# Side-chain edits in a minibinder against inhibitor of growth family member 5a

The binding site on inhibitor of growth family member 5a poses a problem of mixed chemistry. Its long helical surface intersperses nonpolar side chains with charged and hydrogen-bonding ones, so a binder must cover the former without leaving the latter buried and unpaired. The starting design is a 69-residue minibinder that meets this surface with two helices.

Target sequence: MATAIYLEHYLDSIENLPCELQRNFTLMRELDNRAEEKKCEIDKLAEEYIKNVRNLAPDQRVEHLQKIQNGFSKCKEYSDDKVQLLAMQTYEMVSNRLAIFRKIVLLSTITEFFFFSKYNFLYFILGSKILK

Starting design: NSLIESIIEEMVADMVAEEAQKKRIVKAVLEAADSDDDDDGAVELAKRMIKQFRENYERSERRYARLLQ

Predicted structure:
């Protein structure tokens, strides 16, 4: 009865996994798009700088080179964001499933008082941290 | 997990190296100006530095590719 409802929530959690994975890969695809747009912008800036560097004073040369470096650093930030998303996605999905399974096992011997409304609400709040 | 730890260590090392590279840009440009170089030296410096910046980014992408495996 209470255990069967926890099992149903576990099975529902497994059903939702493809959606969560798809959403996270969509975010990673967006980061790839941003990096490609920035890379194209920087390539143009680099080509223009090389064409005109002979006409620039040393302080202007430093400014332009640092601007180009900052551009590639931004692309690097997008790549590092993808690493963090992938690592966090793997950890959250494993931990979330193990946490739910442990609670089902622990509560299999406990009364179902407050089970139906409050535990569902807590699991929903935990799931909402994935809403980006 | 030694792969994730290795990747994090590489990311930190790249951040430190990037800050040092900012100082090298200033030094390299000022040294070129002081030597009364021809303008071809400035073009070659620009090409070399931009190549280094691109390689730093590409190294970060290779780290992401390793994690996907």
């Amino acid at each position: 009865m209470a255990t069967a409802i926890y099992l149903e929530h576990y099975l529902d959690s497994i059903e939702n996994l493809p959606c969560e994975l798809q959403r996270n890969f969509t975010l990673m695809r967006e980061l790839d798009n941003r990096a490609e747009e920035k890379k194209c912008e920087i390539d143009k800036l680099a080509e223009e700088y090389i064409k005109n560097v002979r006409n620039l004073a040393p302080d202007q040369r430093v400014e332009h080179l640092q601007k180009i470096q900052n551009g590639f650093s931004k692309c690097k930030e997008y790549s590092d964001d993808k690493v963090q998303l992938l690592a966090m996605q793997t950890y959250e999905m494993v931990s979330n499933r193990l946490a739910i399974f442990r609670k089902i096992v622990l509560l299999s011997t406990i009364t179902e008082f407050f089970f139906f409304s409050k535990y569902n609400f807590l699991y929903f709040i935990l799931g909402s941290k994935i809403l980006k | 997990n030694s792969l994730i730890e290795s990747i994090i260590e590489e990311m930190v090392a790249d951040m430190v190296a990037e800050e040092a590279q900012k100082k090298r840009i200033v030094k390299a440009v000022l040294e070129a100006a002081d030597s009364d170089d021809d303008d071809d030296g400035a073009v070659e410096l620009a090409k070399r530095m931009i190549k280094q910046f691109r390689e730093n980014y590409e190294r970060s992408e290779r780290r992401y590719a390793r994690l996907l495996q």

All structures and binding effects described here, however plausible, are computed predictions rather than measurements. Each step edits the current lead, the best design so far, and is compared with it. Residues belong to the binder unless assigned to the target.

## 1. V29L

Our model suggests that V29L hinders recognition of the target. In helix 1, V29 rests against target P58 and V62. Leucine keeps target V62 but trades P58 for L65, while nearby I25 loses target L65 and Q66. The longer side chain may displace its neighbor. The starting design remains the current lead.

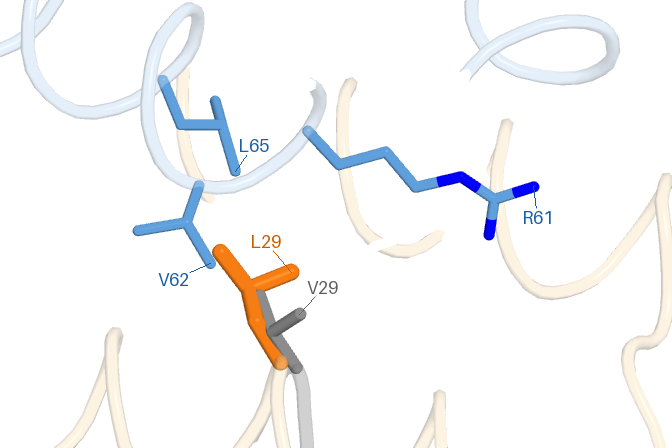
V29L near target R61, V62 and L65, with the old binder laid onto the new pose, the old side chain gray, the new one orange and target residues blue. These views use one predicted model apiece and draw its polar contacts as dashes; the text follows the consensus of the predictions, so the two can differ.

## 2. L67V

For L67V, the prediction is likely worse binding. At the end of helix 2, both side chains meet target V83 and L86, although the distant hydrogen bond from Q21 to target Q69 disappears. Valine, shorter and less suited to helices, may fill this nonpolar patch less well. L67 stays.

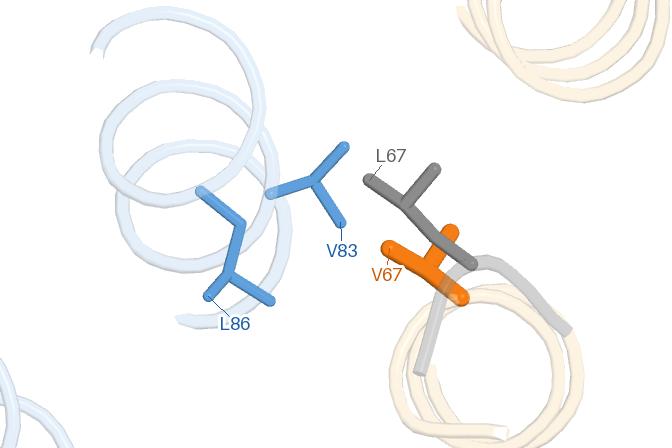
L67V beside target V83 and L86.

## 3. K22L

The sequence containing K22L is predicted to bind more loosely. K22, in helix 1, only grazes target Q66, Q69 and N70. Leucine settles against both glutamines, and Y57 gains target K76. The added contact brings no benefit, perhaps because leucine covers polar amides without offering them hydrogen bonds. The edit is dropped.

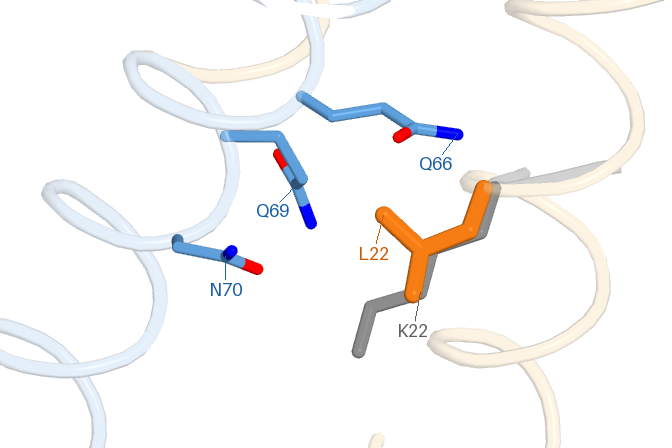
K22L near target Q66, Q69 and N70, with the old binder laid onto the new pose.

## 4. Y64F

With Y64F, the modelled binder appears to hold the target more tightly. Y64, in helix 2, lies against target K82 and V83. Phenylalanine keeps these and adds target M28 and L86, while E18 gains a backbone hydrogen bond with target Q69. Removing the hydroxyl plausibly lets the ring sit better among nonpolar side chains. This variant becomes the current lead.

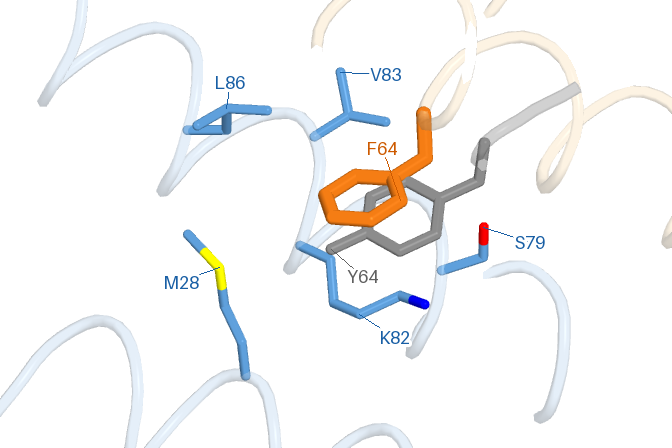
Y64F among target M28, S79, K82, V83 and L86.

## 5. N56D

Our model suggests that N56D has little effect on recognition. Either residue at this helix 2 position merely brushes target K76, so the new negative charge forms no salt bridge. Contacts shift elsewhere without a clear net effect, and N56 is retained.

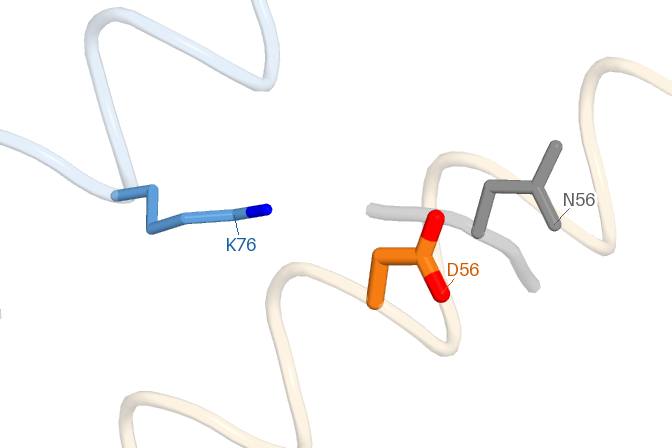
N56D near target K76.

## 6. R66K

For R66K, the prediction is likely no change in binding. Neither side chain makes lasting contact with the target from this helix 2 position, and the positive charge is conserved. The current lead stands.

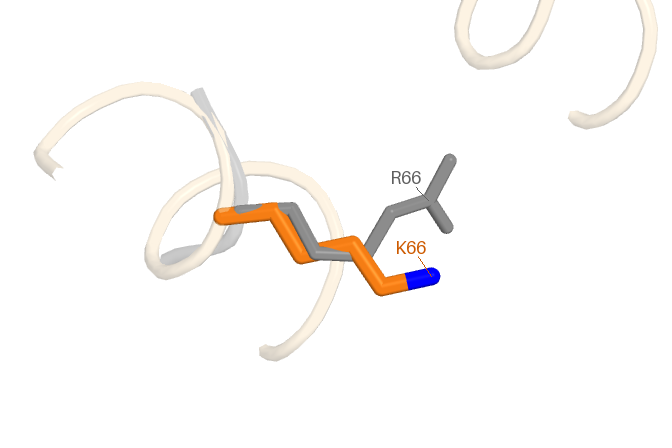
R66K, with no target residue close enough to draw.

## 7. F53S

The sequence containing F53S is computed to bind more loosely. From the middle of helix 2, F53 contacts target L65, I68, Q69 and F72, whereas serine reaches only F72. The small polar group probably leaves this largely hydrophobic patch underfilled. F53 stays.

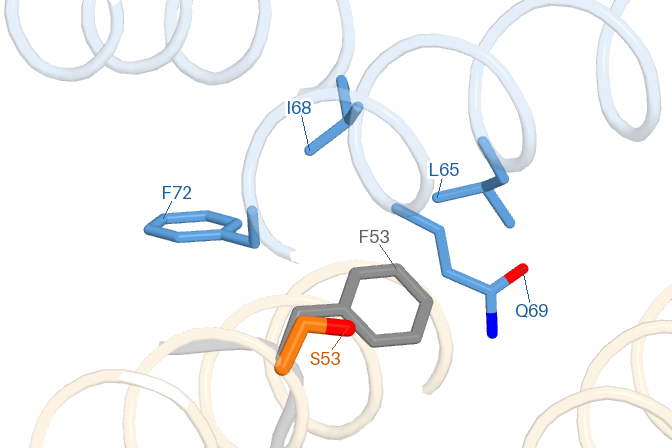
F53S facing target L65, I68, Q69 and F72.

## 8. E61L

With E61L, the binder is predicted to bind far less tightly. E61, in helix 2, forms a hydrogen bond to target S79 and a salt bridge with target K82. Leucine can supply neither, which may explain the loss, but the variant has no reliable placement from which to read new contacts. The edit is discarded.

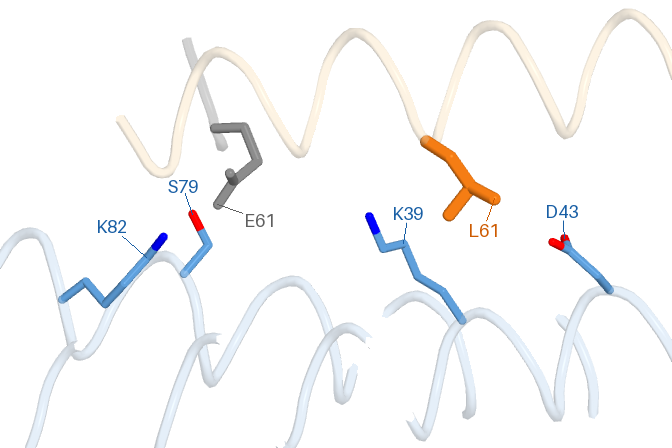
E61L laid onto the earlier design's pose, near target K39, D43, S79 and K82.

## 9. I4W

Our model suggests that I4W enhances recognition of the target. At the start of helix 1, both residues contact target A87. Elsewhere, S60 loses its hydrogen bond to target D80, and L67 loses target A87. The larger ring may cover more surface, but the contacts alone do not explain the gain. I4W joins Y64F in the current lead.

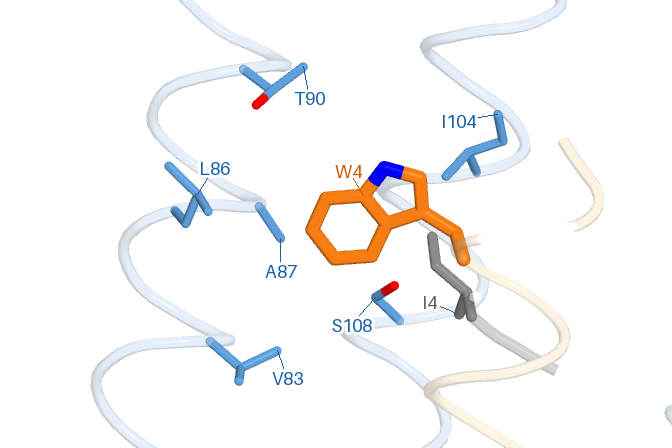
I4W near target V83, L86, A87 and T90.

## 10. E9I

For E9I, the computed outcome is likely worse binding. Neither residue steadily engages the target from this helix 1 position. E18 and Q21 lose their hydrogen bonds with target Q69, and F64 loses target L86, which suggests an indirect effect of unclear origin. E9 is kept.

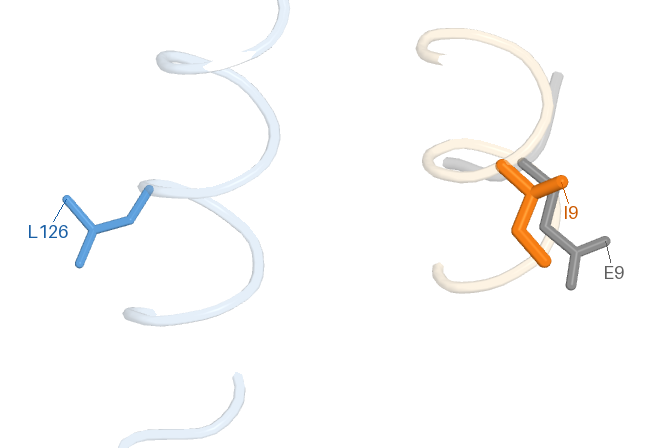
E9I with target L126.

## 11. F53K

The sequence containing F53K is predicted to bind far more loosely. The model cannot place this variant with confidence. Lysine removes the ring that lies against target L65, I68, Q69 and F72, and burying its charge there would be costly, which may be why it fares worse than serine. The current lead is unchanged.

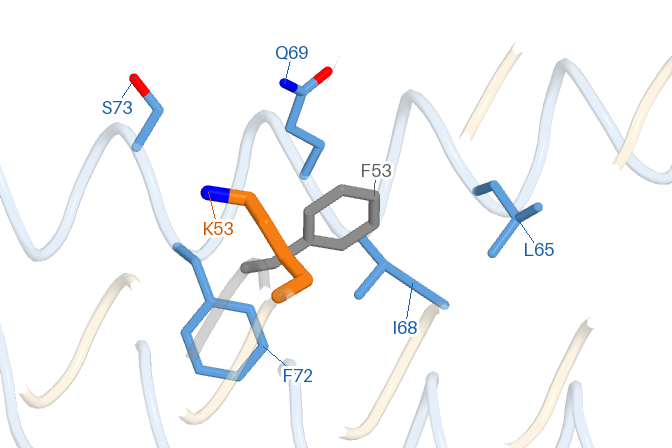
F53K laid onto the earlier design's pose, near target L65, I68, Q69 and F72.

## 12. M15R, F53Y and Y57I

With M15R, F53Y and Y57I, the modelled binder appears to hold the target less tightly. The pose shifts, and R15 forms a salt bridge with target D80 where methionine had no stable partner. Y53 hydrogen-bonds to target Q69 and keeps F72 but gives up L65 and I68. Position 57 retains target C75 and exchanges K39 for F72 and K76. Lost nonpolar contact at position 53 may outweigh the new polar bonds, although the edits cannot be separated. None is kept.

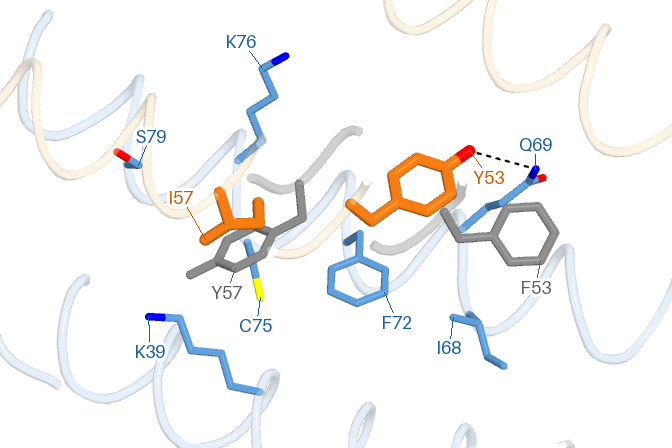
Y57I and F53Y near target K39, I68, Q69, F72, C75 and K76.

## 13. N56D

Our model suggests that N56D, now in a binder carrying W4, leaves recognition essentially unaffected. Aspartate, like asparagine, only skims target K76, and gains and losses elsewhere seem to balance. N56 again stays.

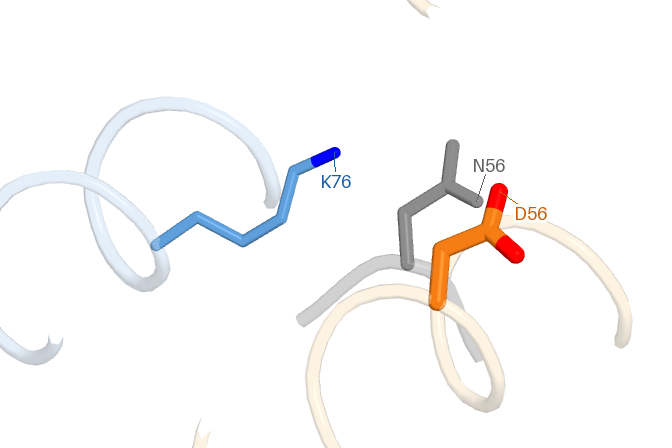
N56D beside target K76.

## 14. I7V

For I7V, the expectation is no real change in binding. Both residues make only glancing contact from helix 1 with target V83, so the deleted carbon probably contributes little. The edit is not carried forward.

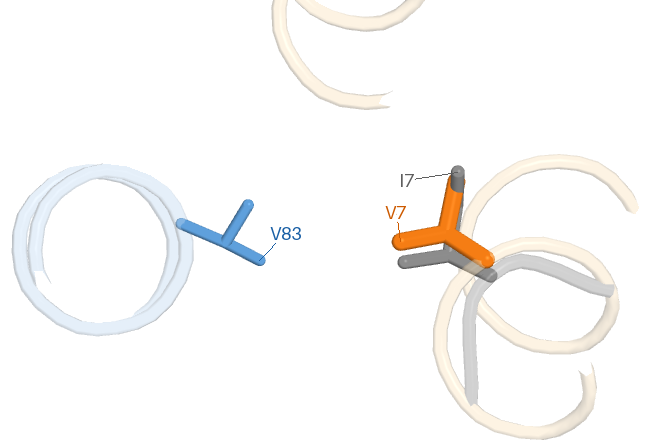
I7V near target V83.

## 15. I25Y

The sequence containing I25Y is computed to bind more loosely. In helix 1, I25 fits against target V62, L65, Q66 and Q69. Tyrosine adds a hydrogen bond to target Q69 but loses V62. V29 also parts from target P58, and D38 loses its salt bridge with target R61. The bulky ring may unsettle this end of the interface. I25 remains.

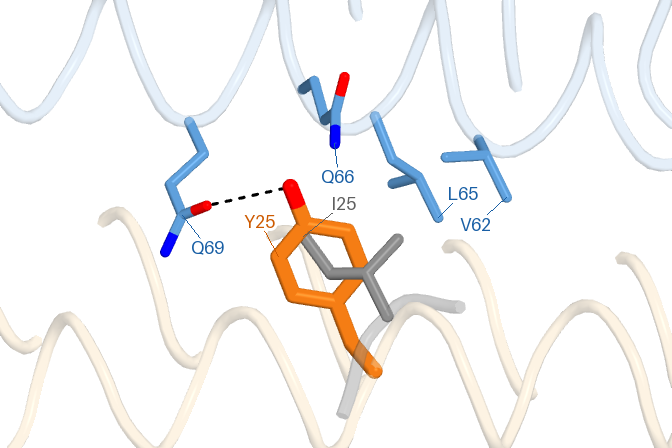
I25Y against target V62, L65, Q66 and Q69.

## 16. K22S, F53H and E61Y

With K22S, F53H and E61Y, the binder is predicted to bind far less tightly. No dependable pose emerges. The edits replace a peripheral lysine, make the ring facing target L65, I68 and F72 more polar, and remove the carboxylate paired with target S79 and K82. Earlier steps make positions 53 and 61 plausible causes, but this step isolates neither. All three edits are dropped.

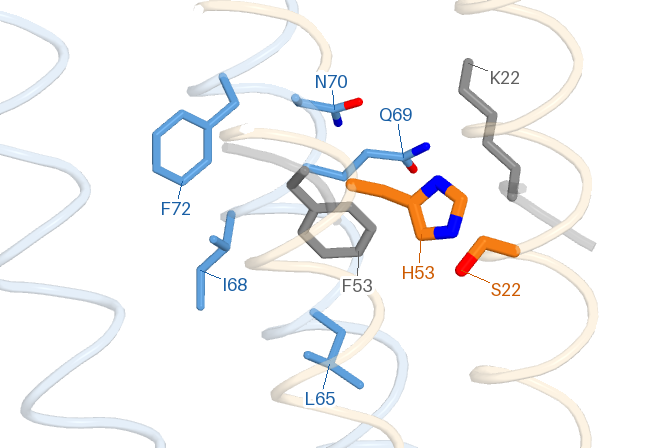
F53H and K22S laid onto the earlier design's pose, near target L65, I68, Q69, N70 and F72.

## 17. L67K

Our model suggests that L67K severely hinders recognition. Leucine covers target V83 and L86, whereas lysine holds no lasting contact, and E18, Q21 and I25 lose interactions with target Q69. Together with L67V, this implies that the patch needs both nonpolar character and sufficient reach. L67 is retained.

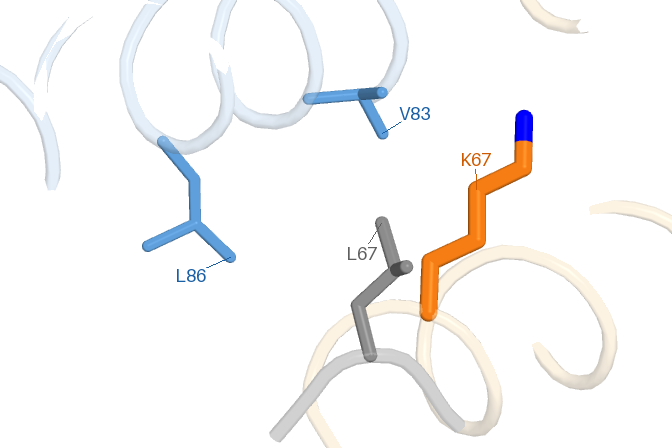
L67K near target V83 and L86.

## 18. M15K, G41A and S60A

For M15K, G41A and S60A together, the prediction is likely better binding. Positions 15 and 41 have no steady target partner before or after. A60, like serine, contacts target K76 and makes a backbone hydrogen bond with target S79.

Elsewhere, V26 gains target V62, D39 replaces D38 in the salt bridge with target R61, A42 moves from target V53 to R61, and F64 loses target L86. Alanine favors helices more than glycine or serine does and may steady helix 2, but no single edit can take the credit. All three enter the current lead.

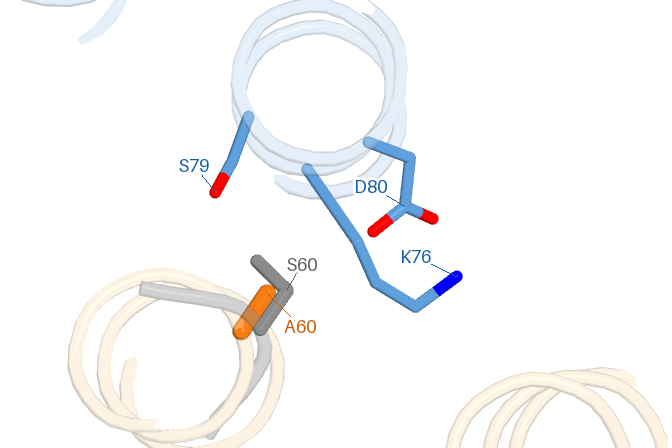
S60A beside target K76, S79 and D80.

## 19. D36G

The sequence containing D36G is predicted to bind about as tightly as the current lead. This loop position has no persistent target contact with either residue. V26 loses target V62, and V29 and D39 lose target R61, without evident cost. D36 stays.

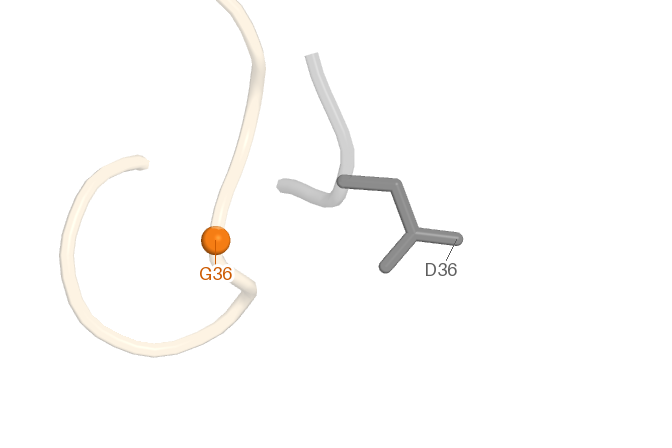
D36G, with the old binder laid onto the new pose and no target residue close enough to draw.

## Final design

The best design overall comes from step 18 and carries I4W, M15K, G41A, S60A and Y64F. It is predicted to bind far better than the starting design, and its interface is modelled with confidence.

Final sequence: NSLWESIIEEMVADKVAEEAQKKRIVKAVLEAADSDDDDDAAVELAKRMIKQFRENYERAERRFARLLQ

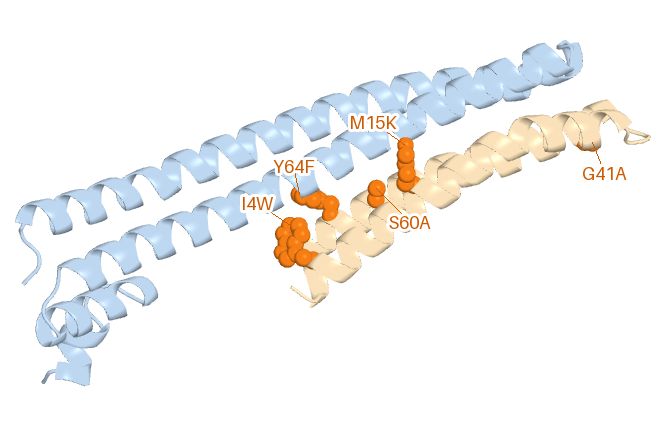
The final complex, with the target pale blue, the binder pale orange and side chains that differ from the start as orange spheres.

## What the target asks of a binder

The predictions favor nonpolar side chains fitted to each hydrophobic patch. Phenylalanine at 53 covers target L65, I68 and F72, while phenylalanine at 64 and leucine at 67 serve the region around target V83 and L86. In helix 1, I25 and V29 suit the surface near target V62 better than the larger residues tried. Tryptophan is preferred to isoleucine at position 4, beside target A87.

Among polar contacts, the predictions most clearly favor glutamate at 61, paired with target S79 and K82. The hydrogen bond from E18 to target S73 and the salt bridges from D40 to target R54 and from R54 to target D43 appear in both the starting and final designs, though no edit tests them. K15, A41 and A60 are supported only as a group, and the edits tried at 7, 36, 56 and 66 make little difference.

The predictions weigh most heavily against lysine at 53 or 67 and against losing the carboxylate at 61. They also disfavor smaller side chains at 53 and 67, and nonpolar replacements for E9 or K22.